# A minibinder against a Persicobacteraceae thioredoxin family protein

The binder covers a surface of this thioredoxin family protein where loops and short helices present exposed aromatic rings, with lysines along one edge.

Target: MRQRIALLLLVGALFASSAFAQKKKIYDPSLNGKKQLLEAVTKAQATGKNVFVQVGGNWCSWCIKFEKFVNFNNDLGEILEKNYITVHLNYSKSNKNWDALEQLGFPQRFGFPVFVILDKNGNRIHTQDSGYLEKDGGYDHDKVKRFLENWTPKALSAESYKDKK

Starting binder, 76 residues: VTDEEVFERVRRRFERKIAEAGATTTDEREDVFFDFMEELMELAPFEDSGEEDNVDAALFLRPPSSYERRLFEVAQ

In silico complex, binder last:
């Protein structure tokens, strides 16, 4: 009886420890970045979306600030959910994802976070320096919204512009 | 305190970490960069911790624009 109770308590403690780690887990260093990109493109193709790649790491305060910003602003989160498959591409000491970064055209040259847009066929169509999205020590809602809206499948579709003739 | 004053304090601390590690190659300086950035993140999340003495934790509450990029460039 005591051994079975101790085992149940030990298992419960392991689950509690996992819950404490969740706040810093925007990026997962254990994932293979090229595999993440392939899976995202496959899903983007199946759902008619583009791919939104956030390059950075859990060490990056402006990366975490961006994630919080889009989650706090419901309209930005809605644009992301409806139009993009999001990939958090980890770049860290334990996993530098060099082959994924090469595939993306070395976006780290812009610093962190840097955002890469792939179309549903896996073509890189944009790389966004996050510095252009800032205002007053944070992210600017209208700049971020305009950025996300400009790279949606709808924004890139000729259908959206047929009434301009 | 200006954003440039905050960055300058952070940059000098990072350069000291590079020197202390003996990091002379780009790969070595990048490893110091990641370690340093993780150290800074540990200071910032505790706004009401009261750890305001010799560590500039308050500097991280209002991080300078583009400081991760600028520090990464120092590592290059």
């Amino acid at each position: 009886m005591r051994q079975r109770i101790a085992l149940l308590l030990l298992v419960g403690a392991l689950f509690a420890s996992s819950a404490f780690a969740q706040k810093k887990k925007i990026y997962d260093p254990s994932l293979n970045g090229k595999k993440q990109l392939l899976e995202a493109v496959t899903k983007a193709q199946a759902t008619g979306k583009n791919v939104f790649v956030q390059v950075g790491g859990n060490w990056c305060s402006w990366c975490i600030k961006f994630e919080k910003f889009v989650n706090f602003n419901n309209d930005l989160g809605e644009i992301l959910e409806k139009n993009y498959i999001t990939v958090h591409l980890n770049y860290s000491k334990s996993n530098k994802n060099w082959d994924a970064l090469e595939q993306l055209g070395f976006p780290q040259r812009f610093g962190f976070p840097v955002f890469v847009i792939l179309d549903k066929n896996g073509n890189r169509i944009h790389t966004q320096d996050s510095g252009y999205l800032e205002k007053d020590g944070g992210y600017d809602h209208d700049k971020v919204k305009r950025f996300l809206e400009n790279w949606t499948p709808k924004a890139l579709s000729a259908e959206s512009y047929k009434d301009k003739k | 305190v200006t954003d440039e004053e905050v960055f300058e304090r952070v940059r000098r601390r990072f350069e000291r970490k590079i020197a202390e590690a003996g990091a002379t190659t780009t790969d070595e300086r990048e490893d110091v960069f990641f370690d340093f950035m993780e150290e800074l993140m540990e200071l910032a999340p505790f706004e009401d911790s009261g750890e305001e003495d010799n560590v500039d934790a308050a500097l991280f509450l209002r991080p300078p624009s583009s400081y991760e990029r600028r520090l990464f460039e120092v590592a290059q």

The binder's helix 2 lies across target W59 and Y91, with its acids facing target K93 and K96. Helix 4 meets target S61, W62, F110 to F112 and E134. All structures and binding effects here are computed, and none has been checked by experiment. Each variant is built from the incumbent, the best design so far, and compared with it.

## 1. E30D/F34Y/M37F

The binder with E30D/F34Y/M37F is predicted to be a far weaker hit than the incumbent. Originally, E30 pairs with target K96, F34 nestles among W59, Y91, S92, K93 and K96, and M37 rests on W59. A shorter acid and bulkier neighbours may fit poorly, but the variant yields no reliable pose to show this.

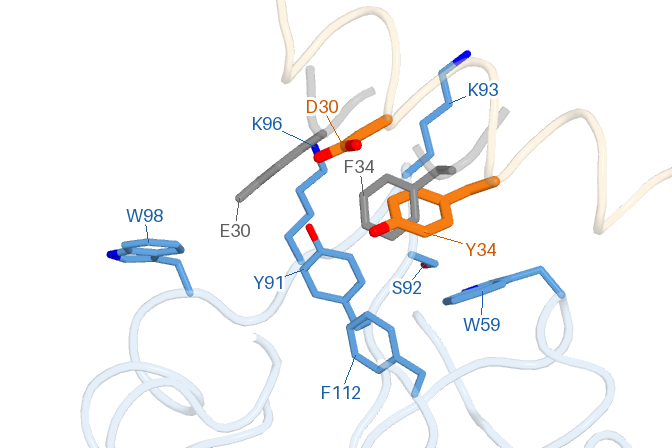
F34Y and E30D, old side chains gray and new ones orange, with target residues including W59, Y91 and K96 in blue. Only one of the repeated predictions is pictured each time, with dashes for its possible hydrogen bonds; only those that persist from model to model count as bonds in the text.

## 2. F34L

In this model, F34L leaves the binder no better or worse at binding. Leucine keeps the ring's contacts except that with target K96, while binder E30 loses its salt bridge and E38 leaves target W59. An aliphatic side chain apparently serves here, but the incumbent stays.

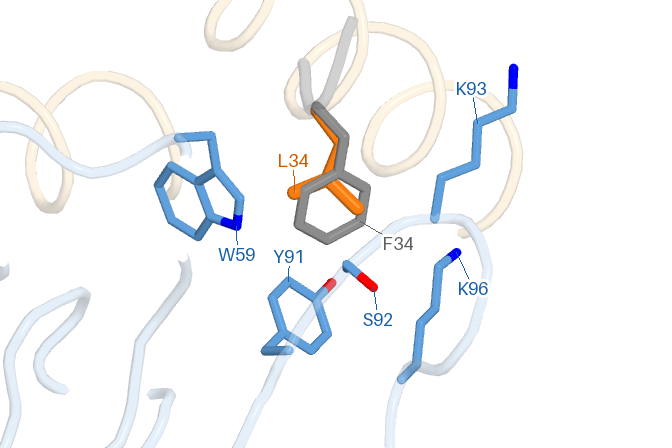
F34L with target W59, Y91, S92, K93 and K96.

## 3. D31Q/M37V/E68Y

The D31Q/M37V/E68Y variant is computed to be much the weaker binder. It removes the charge pairing D31 with target K96, shortens M37 against W59, and replaces E68, which hydrogen-bonds to target S61 and W62. With no dependable pose, the cause remains open.

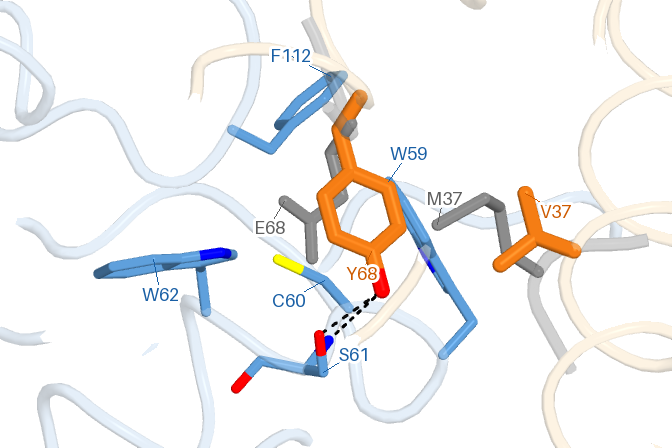
E68Y and M37V with target W59, C60, S61, W62 and F112.

## 4. F34W/D35Q/R69V

With F34W/D35Q/R69V, predicted binding is far poorer. In the incumbent, D35 pairs with target K93 and R69 lies against F110 and G111. Crowding at position 34 or loss of either interaction could matter, but the model cannot place this variant with confidence.

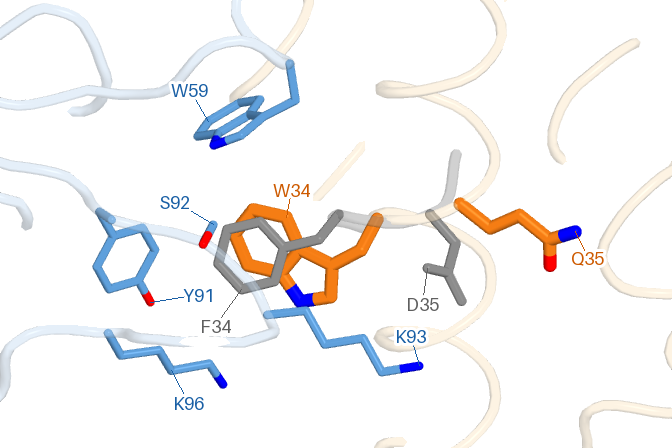
F34W and D35Q with target W59, Y91, S92, K93 and K96.

## 5. R69P

R69P performs on par with the incumbent in the prediction. Proline gives up target F110 and G111 and only grazes W62. The pose shifts: binder S65 trades target E134 for backbone hydrogen bonds with S61 and W62, M41 reaches target C60, and F72 leaves Y91. These changes may offset one another, and R69 is kept.

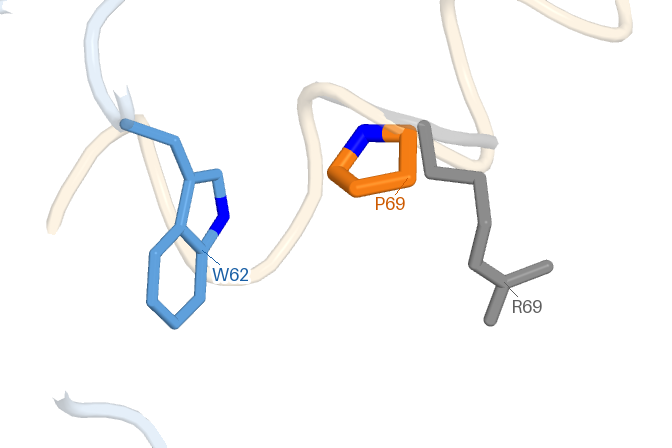
R69P near target W62, with the old binder laid onto the new pose.

## 6. F33W

F33W gives a weaker predicted hit than the incumbent. F33 sits against target W59, and the tryptophan variant has no trustworthy pose. This lone substitution suggests limited room for a larger ring.

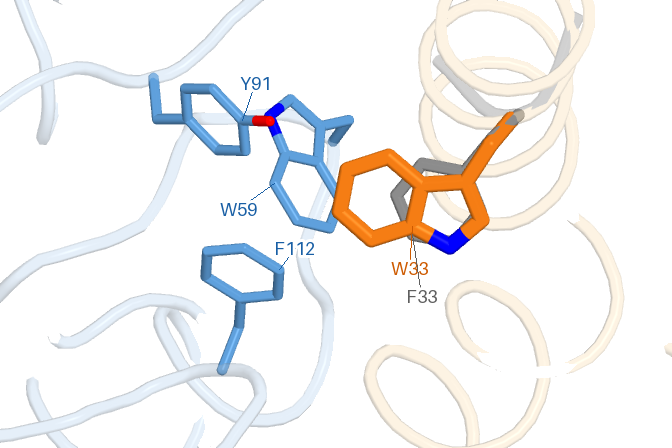
F33W laid onto the earlier design's pose, with target W59, Y91 and F112.

## 7. D27N

D27N appears to leave modelled binding unchanged. The aspartate in helix 2 only brushes target K96, whereas asparagine hydrogen-bonds to it. That peripheral bond seems to add little, and D27 stays.

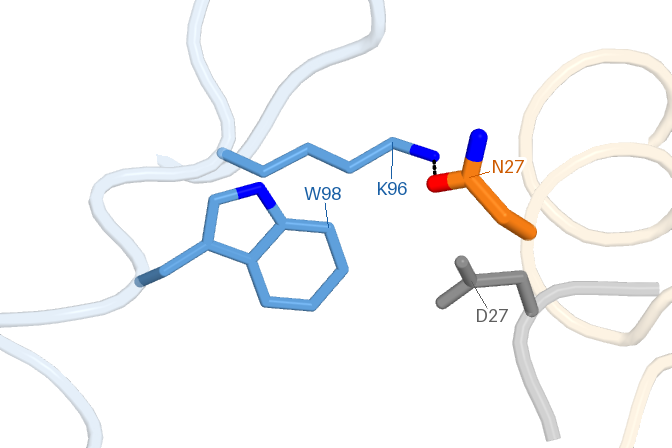
D27N with target K96 and W98.

## 8. E68R

The E68R variant is predicted to be by far the stronger binder, and becomes the incumbent. Glutamate lay against target W59, C60 and W62, hydrogen-bonding to S61 and the W62 backbone. Arginine keeps only the packing on W62 and forms a salt bridge with target E134. Binder L61 and S65 gain backbone hydrogen bonds with target W62 and E134, respectively. Removing a negative charge from the neighbourhood of E134 may be part of the benefit.

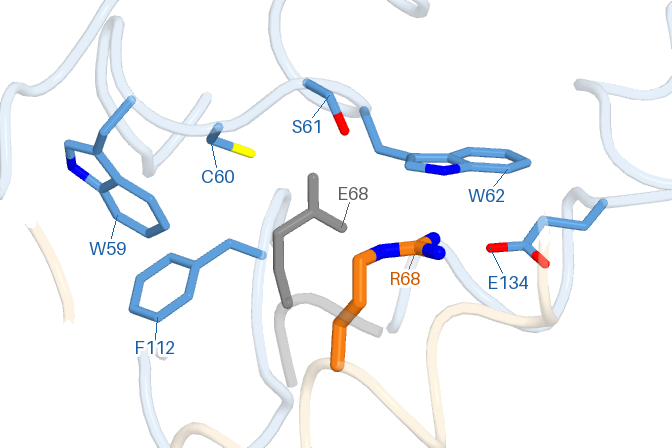
E68R with target W59, S61, W62 and E134.

## 9. R29K/N54Q/P63L

With R29K/N54Q/P63L, binding is expected to be far better, and all three are carried forward. Positions 29 and 54 make no lasting target contact, and loop position 63 only skims target W62, before or after. Binder R69 exchanges a salt bridge with target D129 for a hydrogen bond to the R109 backbone, and S65 loses a hydrogen bond to E134. The contacts do not explain so large a gain, and no single substitution can be credited.

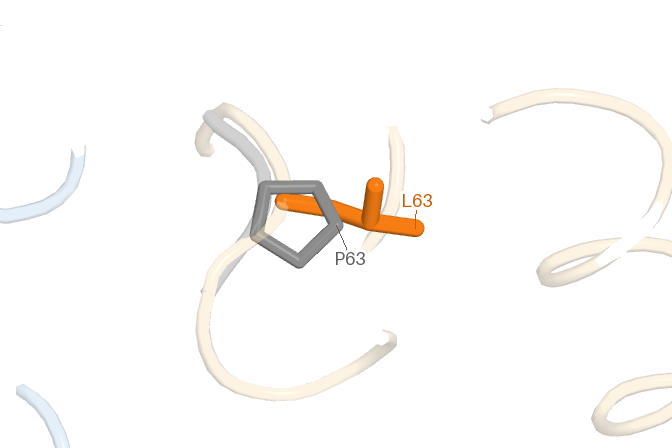
P63L, with no target residue close enough to be drawn.

## 10. L61M/L63E/S65D

L61M/L63E/S65D performs far worse than the incumbent in the model. Binder M61 keeps leucine's contacts and adds a backbone hydrogen bond with target K65, while E63 makes one with W62. However, D65 puts a carboxylate close to target D129 and E134, where serine was neutral. Repulsion plausibly outweighs the new bonds, though this is not tested alone.

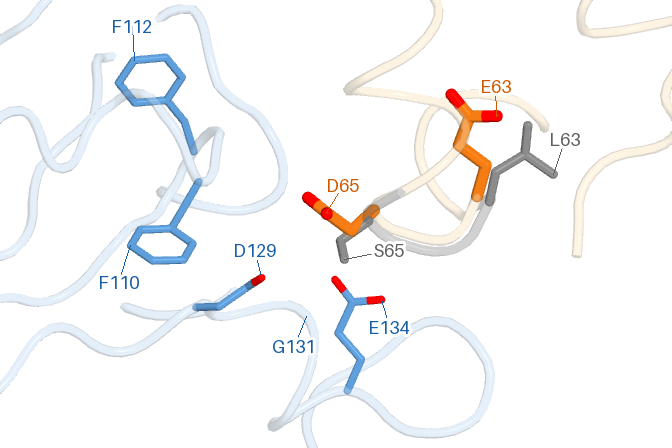
S65D and L63E with target F110, F112, D129 and E134.

## 11. D27E/E30Y/M37S

The binder with D27E/E30Y/M37S is a weaker predicted hit. In the incumbent, D27 and E30 both pair with target K96, and E30 hydrogen-bonds to Y91. Their replacements scarcely reach K96 and Y91, respectively, although S37 still touches W59. The lost salt bridges may contribute, as may binder F72 leaving target Y91 and Q108.

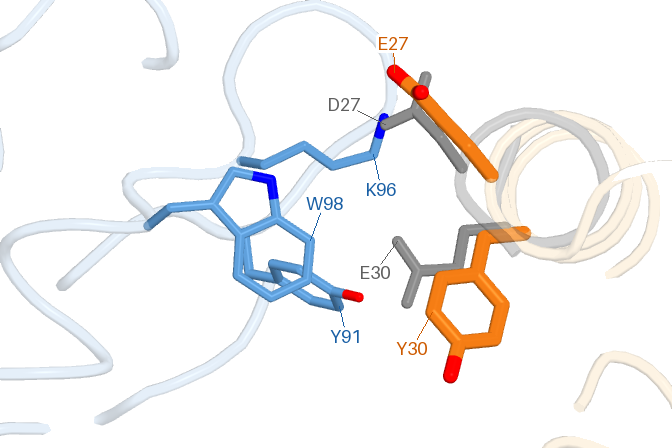
E30Y and D27E with target Y91, K96 and W98.

## 12. F34W/R62Y/F72K

F34W/R62Y/F72K leaves the binder much worse at binding in this model, with no reliable pose. Binder R62 only grazed target G137, but F72 lay against Y91, Q108 and F112. Lysine may suit that largely aromatic site poorly, though the enlarged ring at position 34 is also suspect.

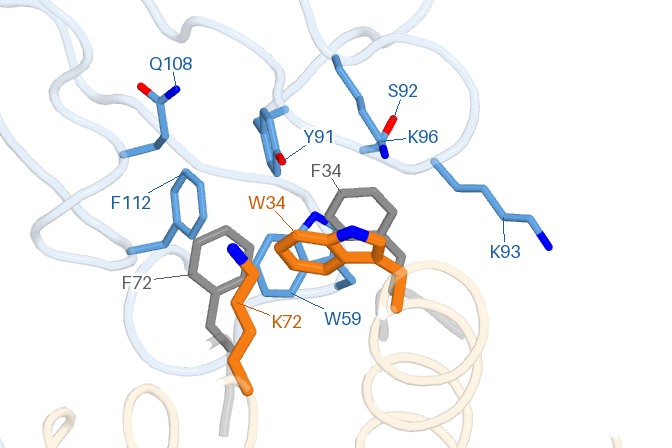
F34W and F72K with target W59, Y91, Q108 and F112.

## 13. R68Q

The R68Q variant is computed to be neither stronger nor weaker. Glutamine gives up target W62 and the E134 salt bridge and hydrogen-bonds to S61, while nearby backbone bonds rearrange. The salt bridge thus looks dispensable, and the earlier gain may owe more to removing glutamate. R68 stays.

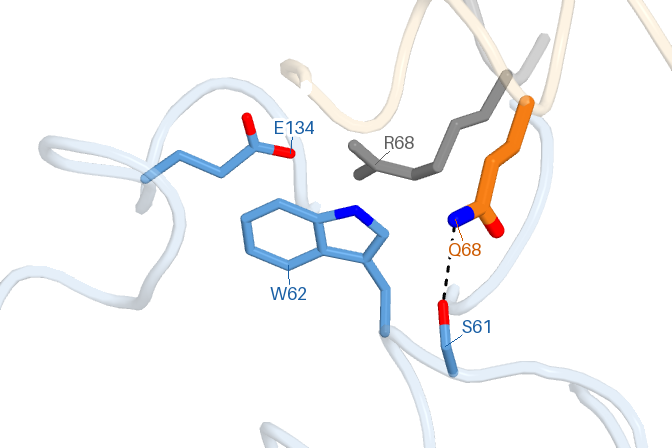
R68Q with target S61, W62 and E134.

## 14. F72W

With F72W, predicted binding is comparable. Tryptophan keeps the packing against target Y91, Q108 and F112 and adds a hydrogen bond to the Q108 backbone. The site seems to accept a larger ring without rewarding it, so F72 remains.

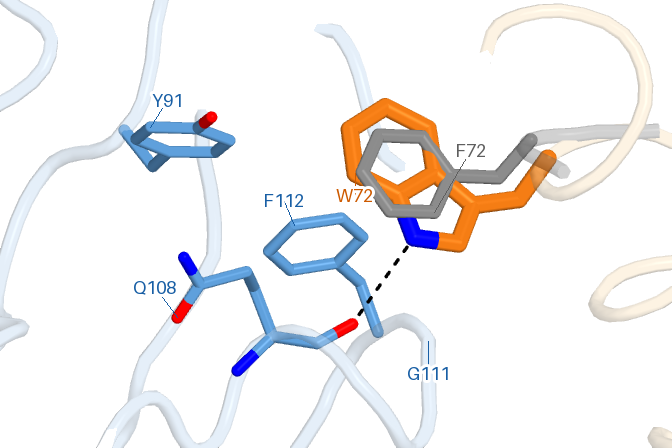
F72W with target Y91, Q108, G111 and F112.

## 15. E30M/D31P/D35E

E30M/D31P/D35E performs far worse in the prediction. E35 preserves the salt bridge with target K93, but M30 and P31 offer only packing where both acids paired with K96. Losing those charges is a plausible cause, and proline may also strain helix 2.

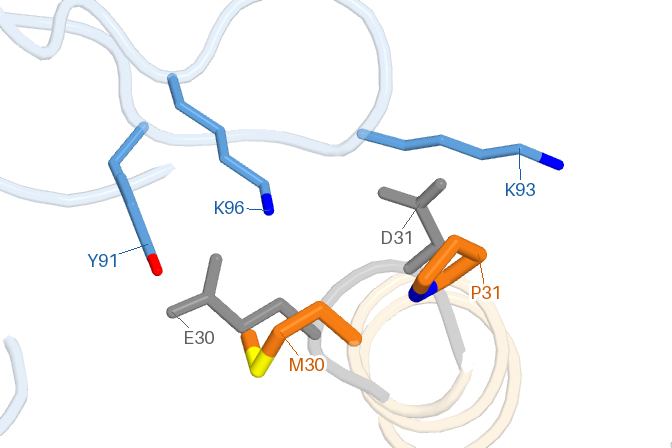
E30M and D31P with target Y91, K93 and K96.

## 16. F34W/R69Y/F72T

F34W/R69Y/F72T gives a far weaker predicted hit, with no credible pose. It replaces R69, which lay along target R109 to G111, and strips F72 of the ring that met Y91 and F112. Every variant containing F34W fares badly, but each carries other substitutions too.

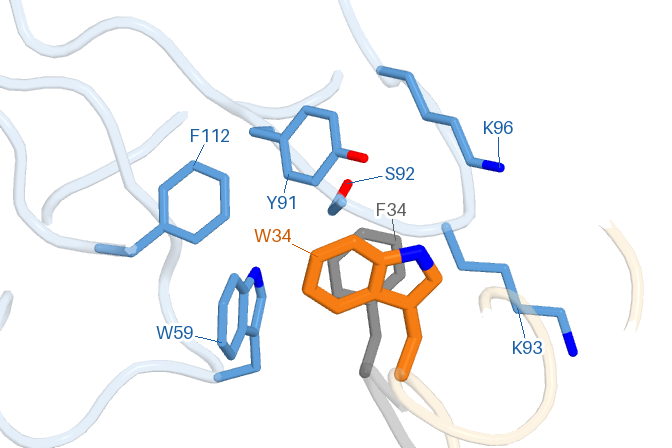
F34W with target W59, Y91, K93, K96 and F112.

## The final design

The best design is variant 9, carrying R29K/N54Q/P63L/E68R. It is predicted to bind far better than the start, with a confidently modelled interface.

Final binder: VTDEEVFERVRRRFERKIAEAGATTTDEKEDVFFDFMEELMELAPFEDSGEEDQVDAALFLRLPSSYRRRLFEVAQ

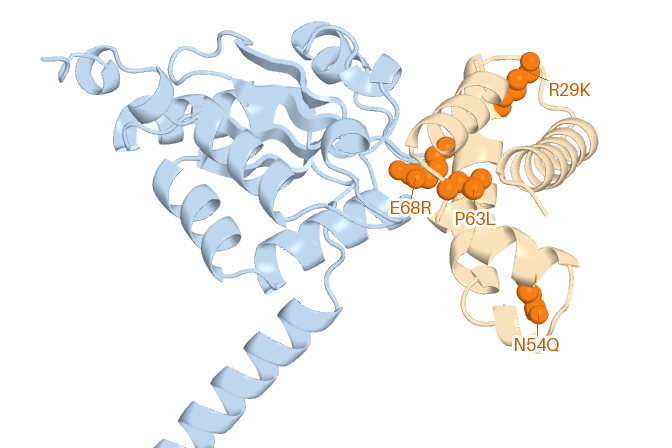
The final complex, target pale blue and binder pale orange, with side chains that differ from the start as orange spheres.

## What this target wants

The predictions favor a hydrophobic face on helix 2, with binder F33, F34, M37 and M41 covering target W59. Phenylalanine or leucine serves at position 34, and phenylalanine or tryptophan at 72, against target Y91 and F112. Binder acids at 27, 30, 31 and 35 complement target K93 and K96, although asparagine at 27 was tolerated in the starting design.

Near target W62 and E134, the predictions favor arginine or glutamine at binder position 68 and retaining serine at 65. K29, Q54 and L63 are favored as a set, for reasons the contacts leave unclear.

Glutamate at 68 and tryptophan at 33 are best avoided. On less direct evidence from combined substitutions, so are an acid at 65, larger rings at 34, a nonaromatic residue at 72, and stripping away the acids that face target K96.